Biochemist: A tryptophan sits among the aliphatic side chains of this site on the IrrE N-terminal-like domain-containing protein from Eubacteriales. How does our 63-residue minibinder meet it?

The target is: MRDNPIQEKCVLAHEIGHILFPPRPGHARYHSRGFHDLEFNERSTTKATVAQDERLAQDWAITVLMSNVEFNRIMEQEEKMSIPKIAEYFEVEQSFVKDRIAYYRRKEEAAGRKVLRWRDLIKKV

The starting binder is: MSEEIRRLRRILRFLRKLYRILEDNLENGPISPERRRQYENIMRRLEDLIRYYERRVARLEAQ

Predicted structure:
Amino acid sequence: MRDNPIQEKCVLAHEIGHILFPPRPGHARYHSRGFHDLEFNERSTTKATVAQDERLAQDWAITVLMSNVEFNRIMEQEEKMSIPKIAEYFEVEQSFVKDRIAYYRRKEEAAGRKVLRWRDLIKKV
Amino acid sequence: MSEEIRRLRRILRFLRKLYRILEDNLENGPISPERRRQYENIMRRLEDLIRYYERRVARLEAQ
């Protein structure tokens, strides 16, 4: 914990993401009493809502740690890098690199560009 | 020794960047007392980490 500054950086970035993008209270179910003025913001407890909140926090963290400019350059360069080498370059945990690649693929698909496979983006170790 | 110092300085630069992001968000609009407490709590943790690694770098540089 204290002896791993790369891990501490990653954990803190994720925790900050949760603070910046807290669970949205508008997705909480209302109590069934029938009065709107009796209902408070209630946090949704469904697994899908929890997974969405985790993804939002992580997406912020990975894009702060691995900028679009630098990460897109690495994904688009002809000579591919392995996940360990990318993690070394950005000084982040390998799991964060995997999440960052998934984020890149989602953005490319949302923009209407080709859906890229992992083998097209990284060098296998 | 100098590789460890360089690595710690890179980590410090990023921790300071995170602190500035939180500080900017705290200043940019009305924030509920609960959210202000959340910001202040993690900013305190960041400050403690920054000071810890600053002291560690200073000790390594003195050797």

Structural biologist: Every structure and outcome here is computed, with nothing measured. The binder uses two helices. On the first, I21 rests against that tryptophan, target W60, while F14, L18 and L22 cover a hydrophobic patch including target I16, V64 and L65. On the second, Y39 and I42 meet target I19. Salt bridges join binder R10 to target E91 and binder R45 to target E15.

Biochemist: What does R7G do on the first helix?

Structural biologist: It leaves the predicted chance of binding about the same, so the start remains the running best. R7 only grazes target E91, which suggests it contributes little, though the glycine mutant cannot be placed reliably.

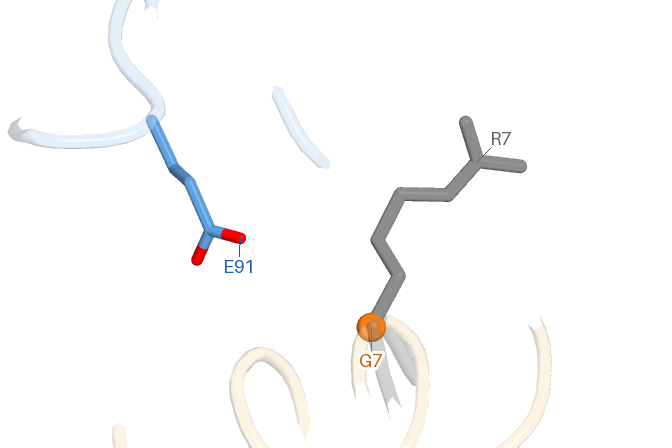
R7G overlaid on the earlier pose near target E91, with the old side chain gray, the new one orange and target residues blue. Dashes in these pictures mark polar contacts in a single prediction; the discussion ignores those that don't recur across predictions.

Biochemist: And F14V with L22K?

Structural biologist: That mutant is less likely to bind, by the model. Binder F14 lies against target K9, V64 and L65, and L22 against target I16. The new pose is uncertain. Shrinking the first side chain or charging the second could each spoil hydrophobic packing.

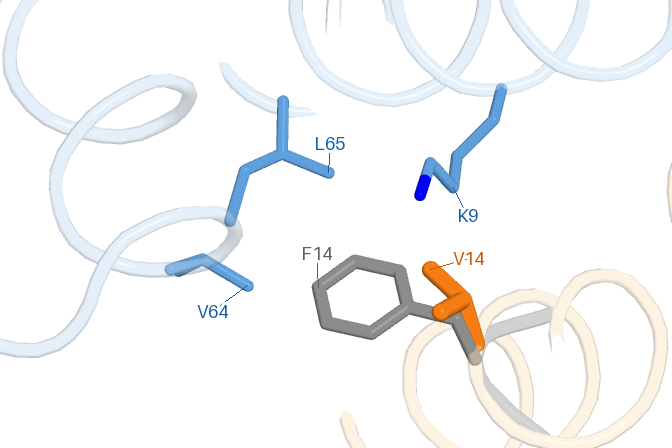
F14V overlaid on the earlier pose, with target K9, V64 and L65.

Biochemist: What about L18K alone?

Structural biologist: The model makes binding less likely. L18, on the first helix, contacts target I16. There is no dependable pose for the lysine, but burying its charge on a nonpolar surface would probably be costly.

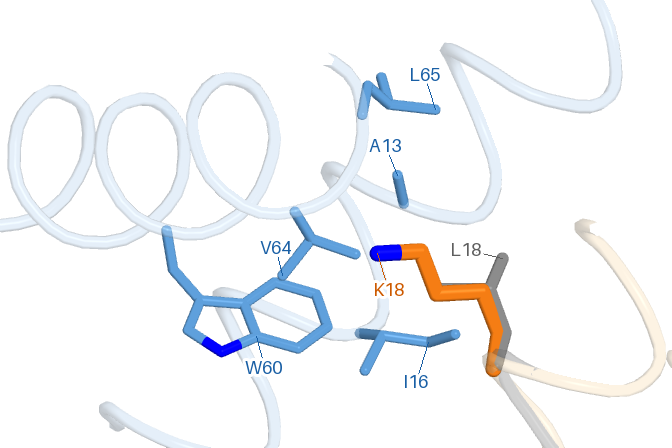
L18K on the earlier pose, beside target I16, W60 and V64.

Biochemist: On the second helix, how do I42L and Y53S fare together?

Structural biologist: They lower the predicted likelihood of binding. I42 nestles among target L12, E15, I16 and I19, while Y53 touches target P5 and hydrogen-bonds to E8 and the R2 backbone. Leucine branches differently and serine has much less reach, but without a trustworthy pose or separate mutants, I cannot assign the loss.

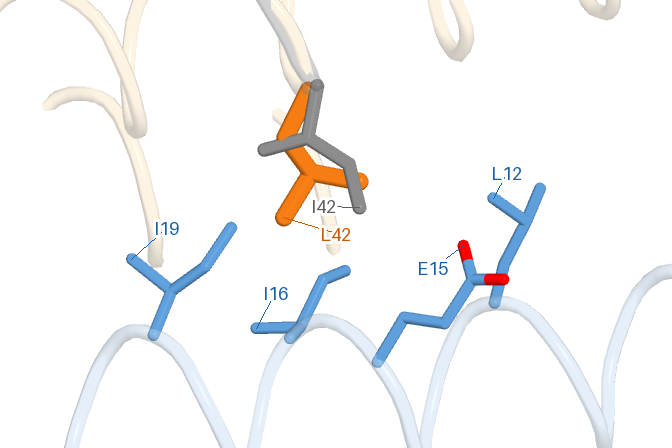
I42L on the earlier pose, among target L12, E15, I16 and I19.

Biochemist: What happens with K17H and Q38A?

Structural biologist: This mutant is far more likely to bind, by the model, and becomes the running best. On the first helix, K17 has no stable contact, and histidine just brushes target V64. On the second, Q38 leans on target I19, which alanine hardly reaches. Binder I42 also loses its packing with target E15. These contacts don't explain so large a gain, and neither substitution can be credited alone.

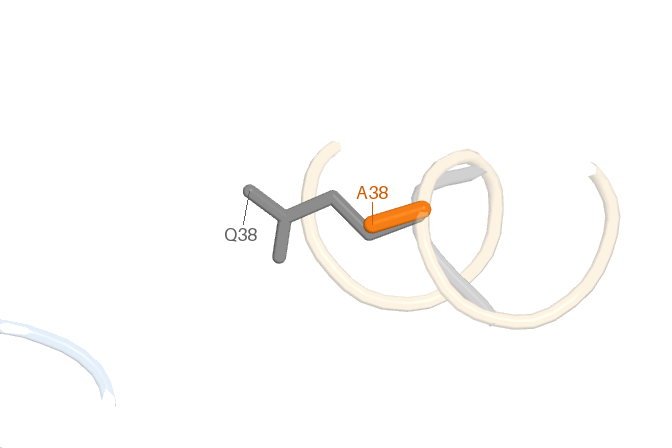
Q38A with the old binder overlaid on the new pose, and no target residue near enough to draw.

Biochemist: With those carried forward, what does R35N do?

Structural biologist: Predicted binding becomes far less likely. R35, on the second helix, hydrogen-bonds to the backbone of target I19 and lies against P22. Asparagine only skims both, although binder I42 regains target E15. The shorter side chain may suit this spot poorly.

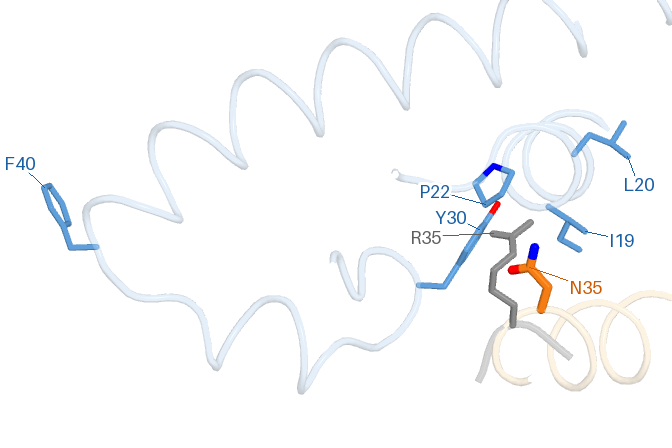
R35N beside target I19, L20 and P22.

Biochemist: And R45I, further along that helix?

Structural biologist: The modelled chance of binding falls steeply. R45 forms the salt bridge with target E15. The mutant's placement is unresolved, but isoleucine cannot pair with a carboxylate, so losing that charge partner is a plausible cause.

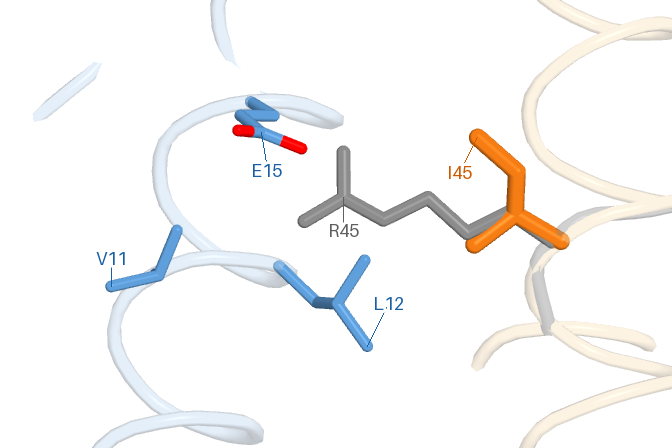
R45I on the earlier pose, with target V11, L12 and E15.

Biochemist: How does R35L compare with the running best?

Structural biologist: It is far less likely to bind, according to the model, which finds no convincing pose. Leucine's side chain cannot donate arginine's hydrogen bond to target I19, and the position may prefer something longer and polar.

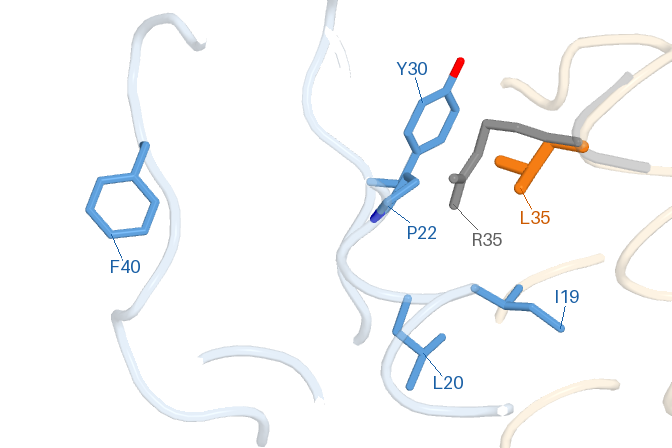
R35L near target I19, L20 and P22.

Biochemist: What about L8P with R56M?

Structural biologist: Together they make binding much less likely in the prediction. Binder L8 has only a glancing contact with target P5, as R56 does with target R2, and the mutant has no reliable pose. Proline lacks the backbone hydrogen that helices depend on, so I suspect it disturbs the first helix, though R56M may contribute.

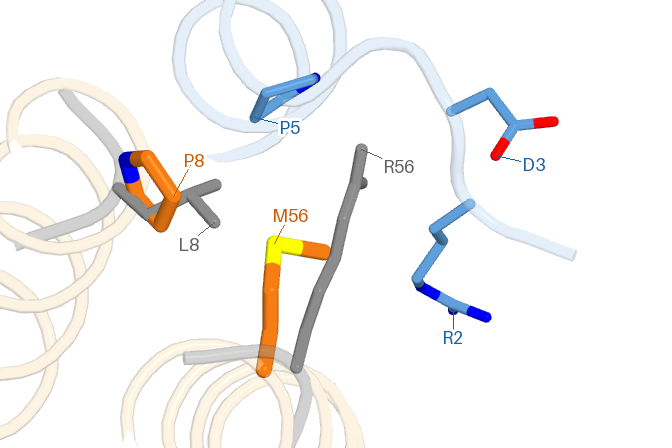
R56M and L8P on the earlier pose, with target R2, D3 and P5.

Biochemist: What comes of I11W on the first helix?

Structural biologist: The model rates it about as likely to bind, so I11 stays. Isoleucine contacts target P5, and the larger tryptophan extends to E8 and K9 as well. Meanwhile binder Y53 loses its packing with target P5, so the changes may offset each other.

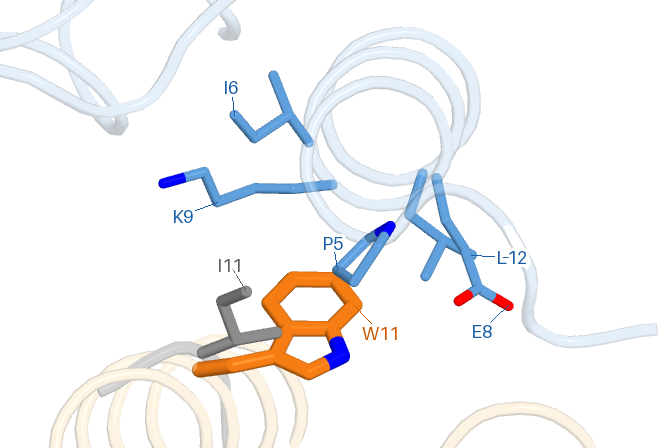
I11W beside target P5, E8 and K9.

Biochemist: And L12I, at the binder's own position 12?

Structural biologist: Binding is more likely, by the model, and this becomes the running best. Neither leucine nor isoleucine holds a steady target contact at this first-helix position, so the contacts offer no explanation. An effect within the binder is possible, but that is a guess.

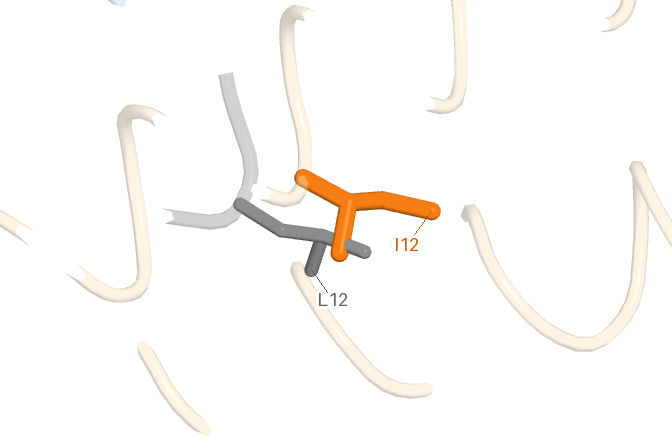
Binder substitution L12I, with no target residue close enough to show.

Biochemist: What does R35Q do in that background?

Structural biologist: The predicted chance of binding hardly moves, and R35 stays. Glutamine keeps neither the hydrogen bond to target I19 nor the packing with P22. Elsewhere, binder A38 settles against target I19 and binder N25 leaves target L20. Arginine's contacts therefore seem dispensable, and their loss alone cannot explain the asparagine and leucine results. Length and polarity together may be what matters.

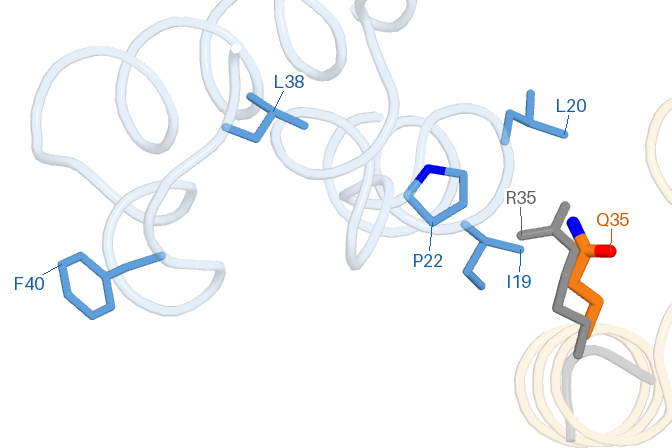
R35Q with target I19, L20 and P22.

Biochemist: What about I31Y, in the loop between the helices?

Structural biologist: It is neither more nor less likely to bind in the model, and is not kept. Neither side chain engages the target consistently, so the ring seems to have little to add there.

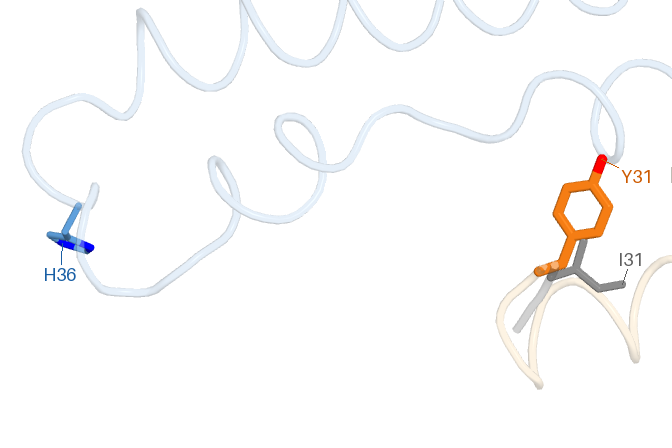
I31Y near target H36.

Biochemist: How does L15Y fare on the first helix?

Structural biologist: This mutant is predicted to be more likely to bind, and takes over as the running best. Leucine scarcely reaches target L12. Tyrosine lies against target E8, K9 and L12, and hydrogen-bonds to E8 and the K9 backbone. Binder Y53 also picks up packing and a hydrogen bond with target E8, while leaving P5. A ring tipped with a hydroxyl probably suits this mix of nonpolar surface and polar groups.

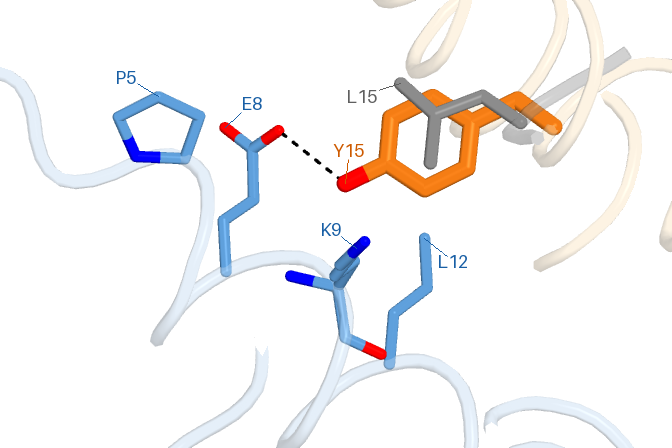
L15Y among target P5, E8, K9 and L12.

Biochemist: With Y15 in place, what do L22V and Y53N do?

Structural biologist: They reduce the modelled chance of binding. V22 still meets target I16, but N53 loses tyrosine's hydrogen bond and packing with target E8, and binder Y15 stops packing there too. That points toward position 53, although the pair doesn't isolate it.

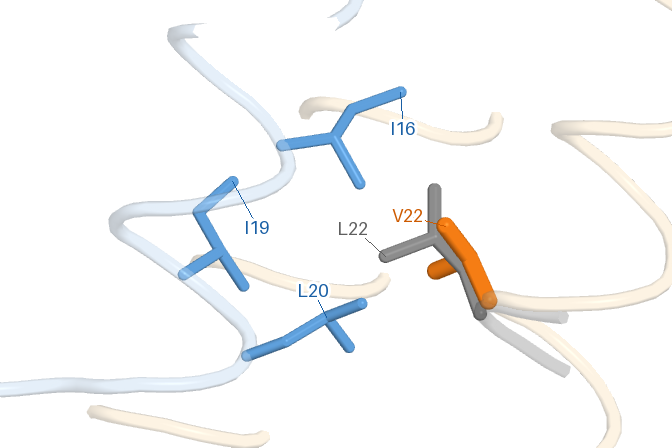
L22V beside target I16, I19 and L20.

Biochemist: And H17R combined with R35Q?

Structural biologist: The prediction is essentially level, so the running best stands. Where histidine only brushes target V64, arginine hydrogen-bonds to its backbone. Q35 this time keeps the bond to the backbone of target I19, without the packing against P22. The changes could cancel, or both could matter little.

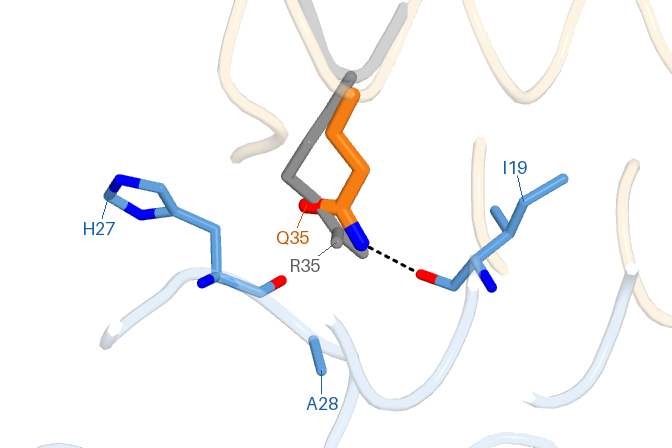
R35Q with the old binder overlaid on the new pose, near target I19, H27 and A28.

Biochemist: What happens with F14M and Y39P?

Structural biologist: By the model, that mutant is less likely to bind. M14 keeps target K9 and L65 but loses V64, and P39 keeps target I19 but loses L20. Binder Y15 gives up packing with target E8 and L12, and its backbone partner switches from K9 to P5. Binder I42 and Y53 gain contacts with target E15 and P5, respectively. Losing either ring could hurt, as could proline within the second helix.

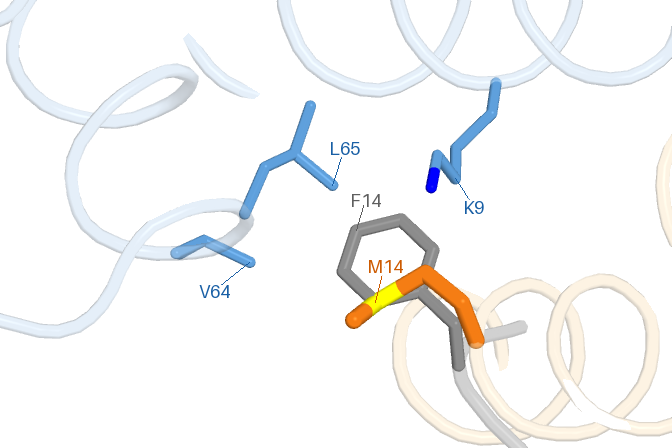
F14M with target K9, V64 and L65.

Biochemist: What about L18I with L46F?

Structural biologist: Binding comes out less likely in the prediction. L18 now spans target I16, W60 and V64, and isoleucine loses W60. On the second helix, F46 presses against target L12 and I16, which leucine only skims, but binder N25 loses target L20 and binder L49 loses target E8. Either the missing tryptophan contact or crowding by the new ring might be responsible.

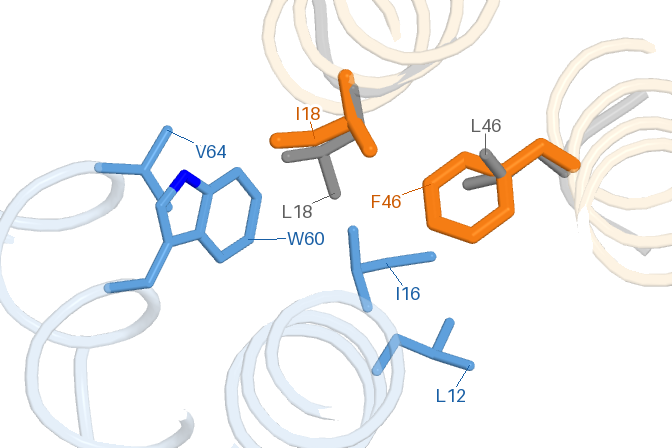
L18I and L46F among target L12, I16, W60 and V64.

Biochemist: And F14Y alone?

Structural biologist: The model finds it less likely to bind. Tyrosine touches the same target residues, K9, V64 and L65, so the contacts don't account for the drop. Perhaps its hydroxyl is poorly accommodated beside the nonpolar side chains.

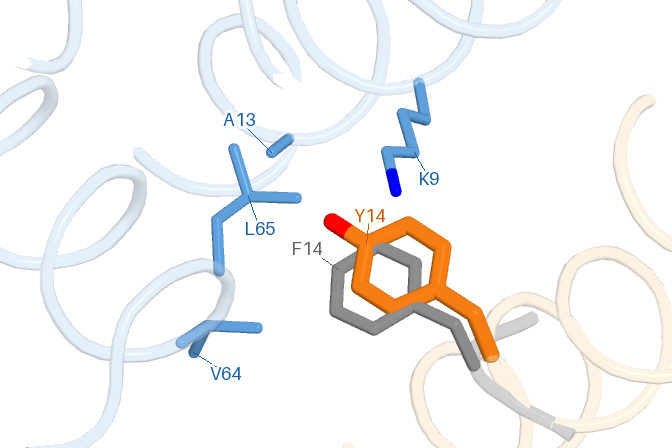
F14Y beside target K9, A13, V64 and L65.

Biochemist: Which design is best overall?

Structural biologist: The one carrying L12I, L15Y, K17H and Q38A. By the model, it is far more likely to bind than the start, and its interface is predicted with confidence.

Its sequence is: MSEEIRRLRRIIRFYRHLYRILEDNLENGPISPERRRAYENIMRRLEDLIRYYERRVARLEAQ

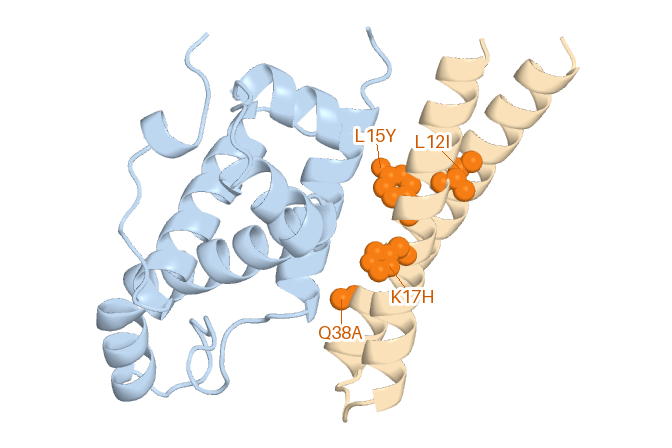
The whole final complex, with the target pale blue, the binder pale orange and side chains that differ from the start as orange spheres.

Biochemist: So what does this target want from a binder?

Structural biologist: The predictions favor a hydrophobic center, with binder F14, L18, I21, L22, Y39 and I42 covering target I16, I19, L20, W60, V64 and L65. Phenylalanine is preferred at 14, even over tyrosine, and leucine at 18 over lysine. Evidence for 22, 39 and 42 comes from paired substitutions, and for 21 from the structure alone.

Around that center, they favor tyrosine at binder position 15, and probably 53, to meet target E8, and arginine at 45 opposite target E15. Binder position 35 accepts the long, polar arginine or glutamine, but fares poorly with asparagine or leucine. Binder H17 and A38 are favored as a pair, and I12 on its own, for reasons the contacts leave open.

They argue against putting charge in the hydrophobic center or removing the salt bridge to target E15 and, more tentatively, against shrinking interface aromatics or placing proline in either helix. Extra bulk that simply touches more of the target does not reliably improve predicted binding.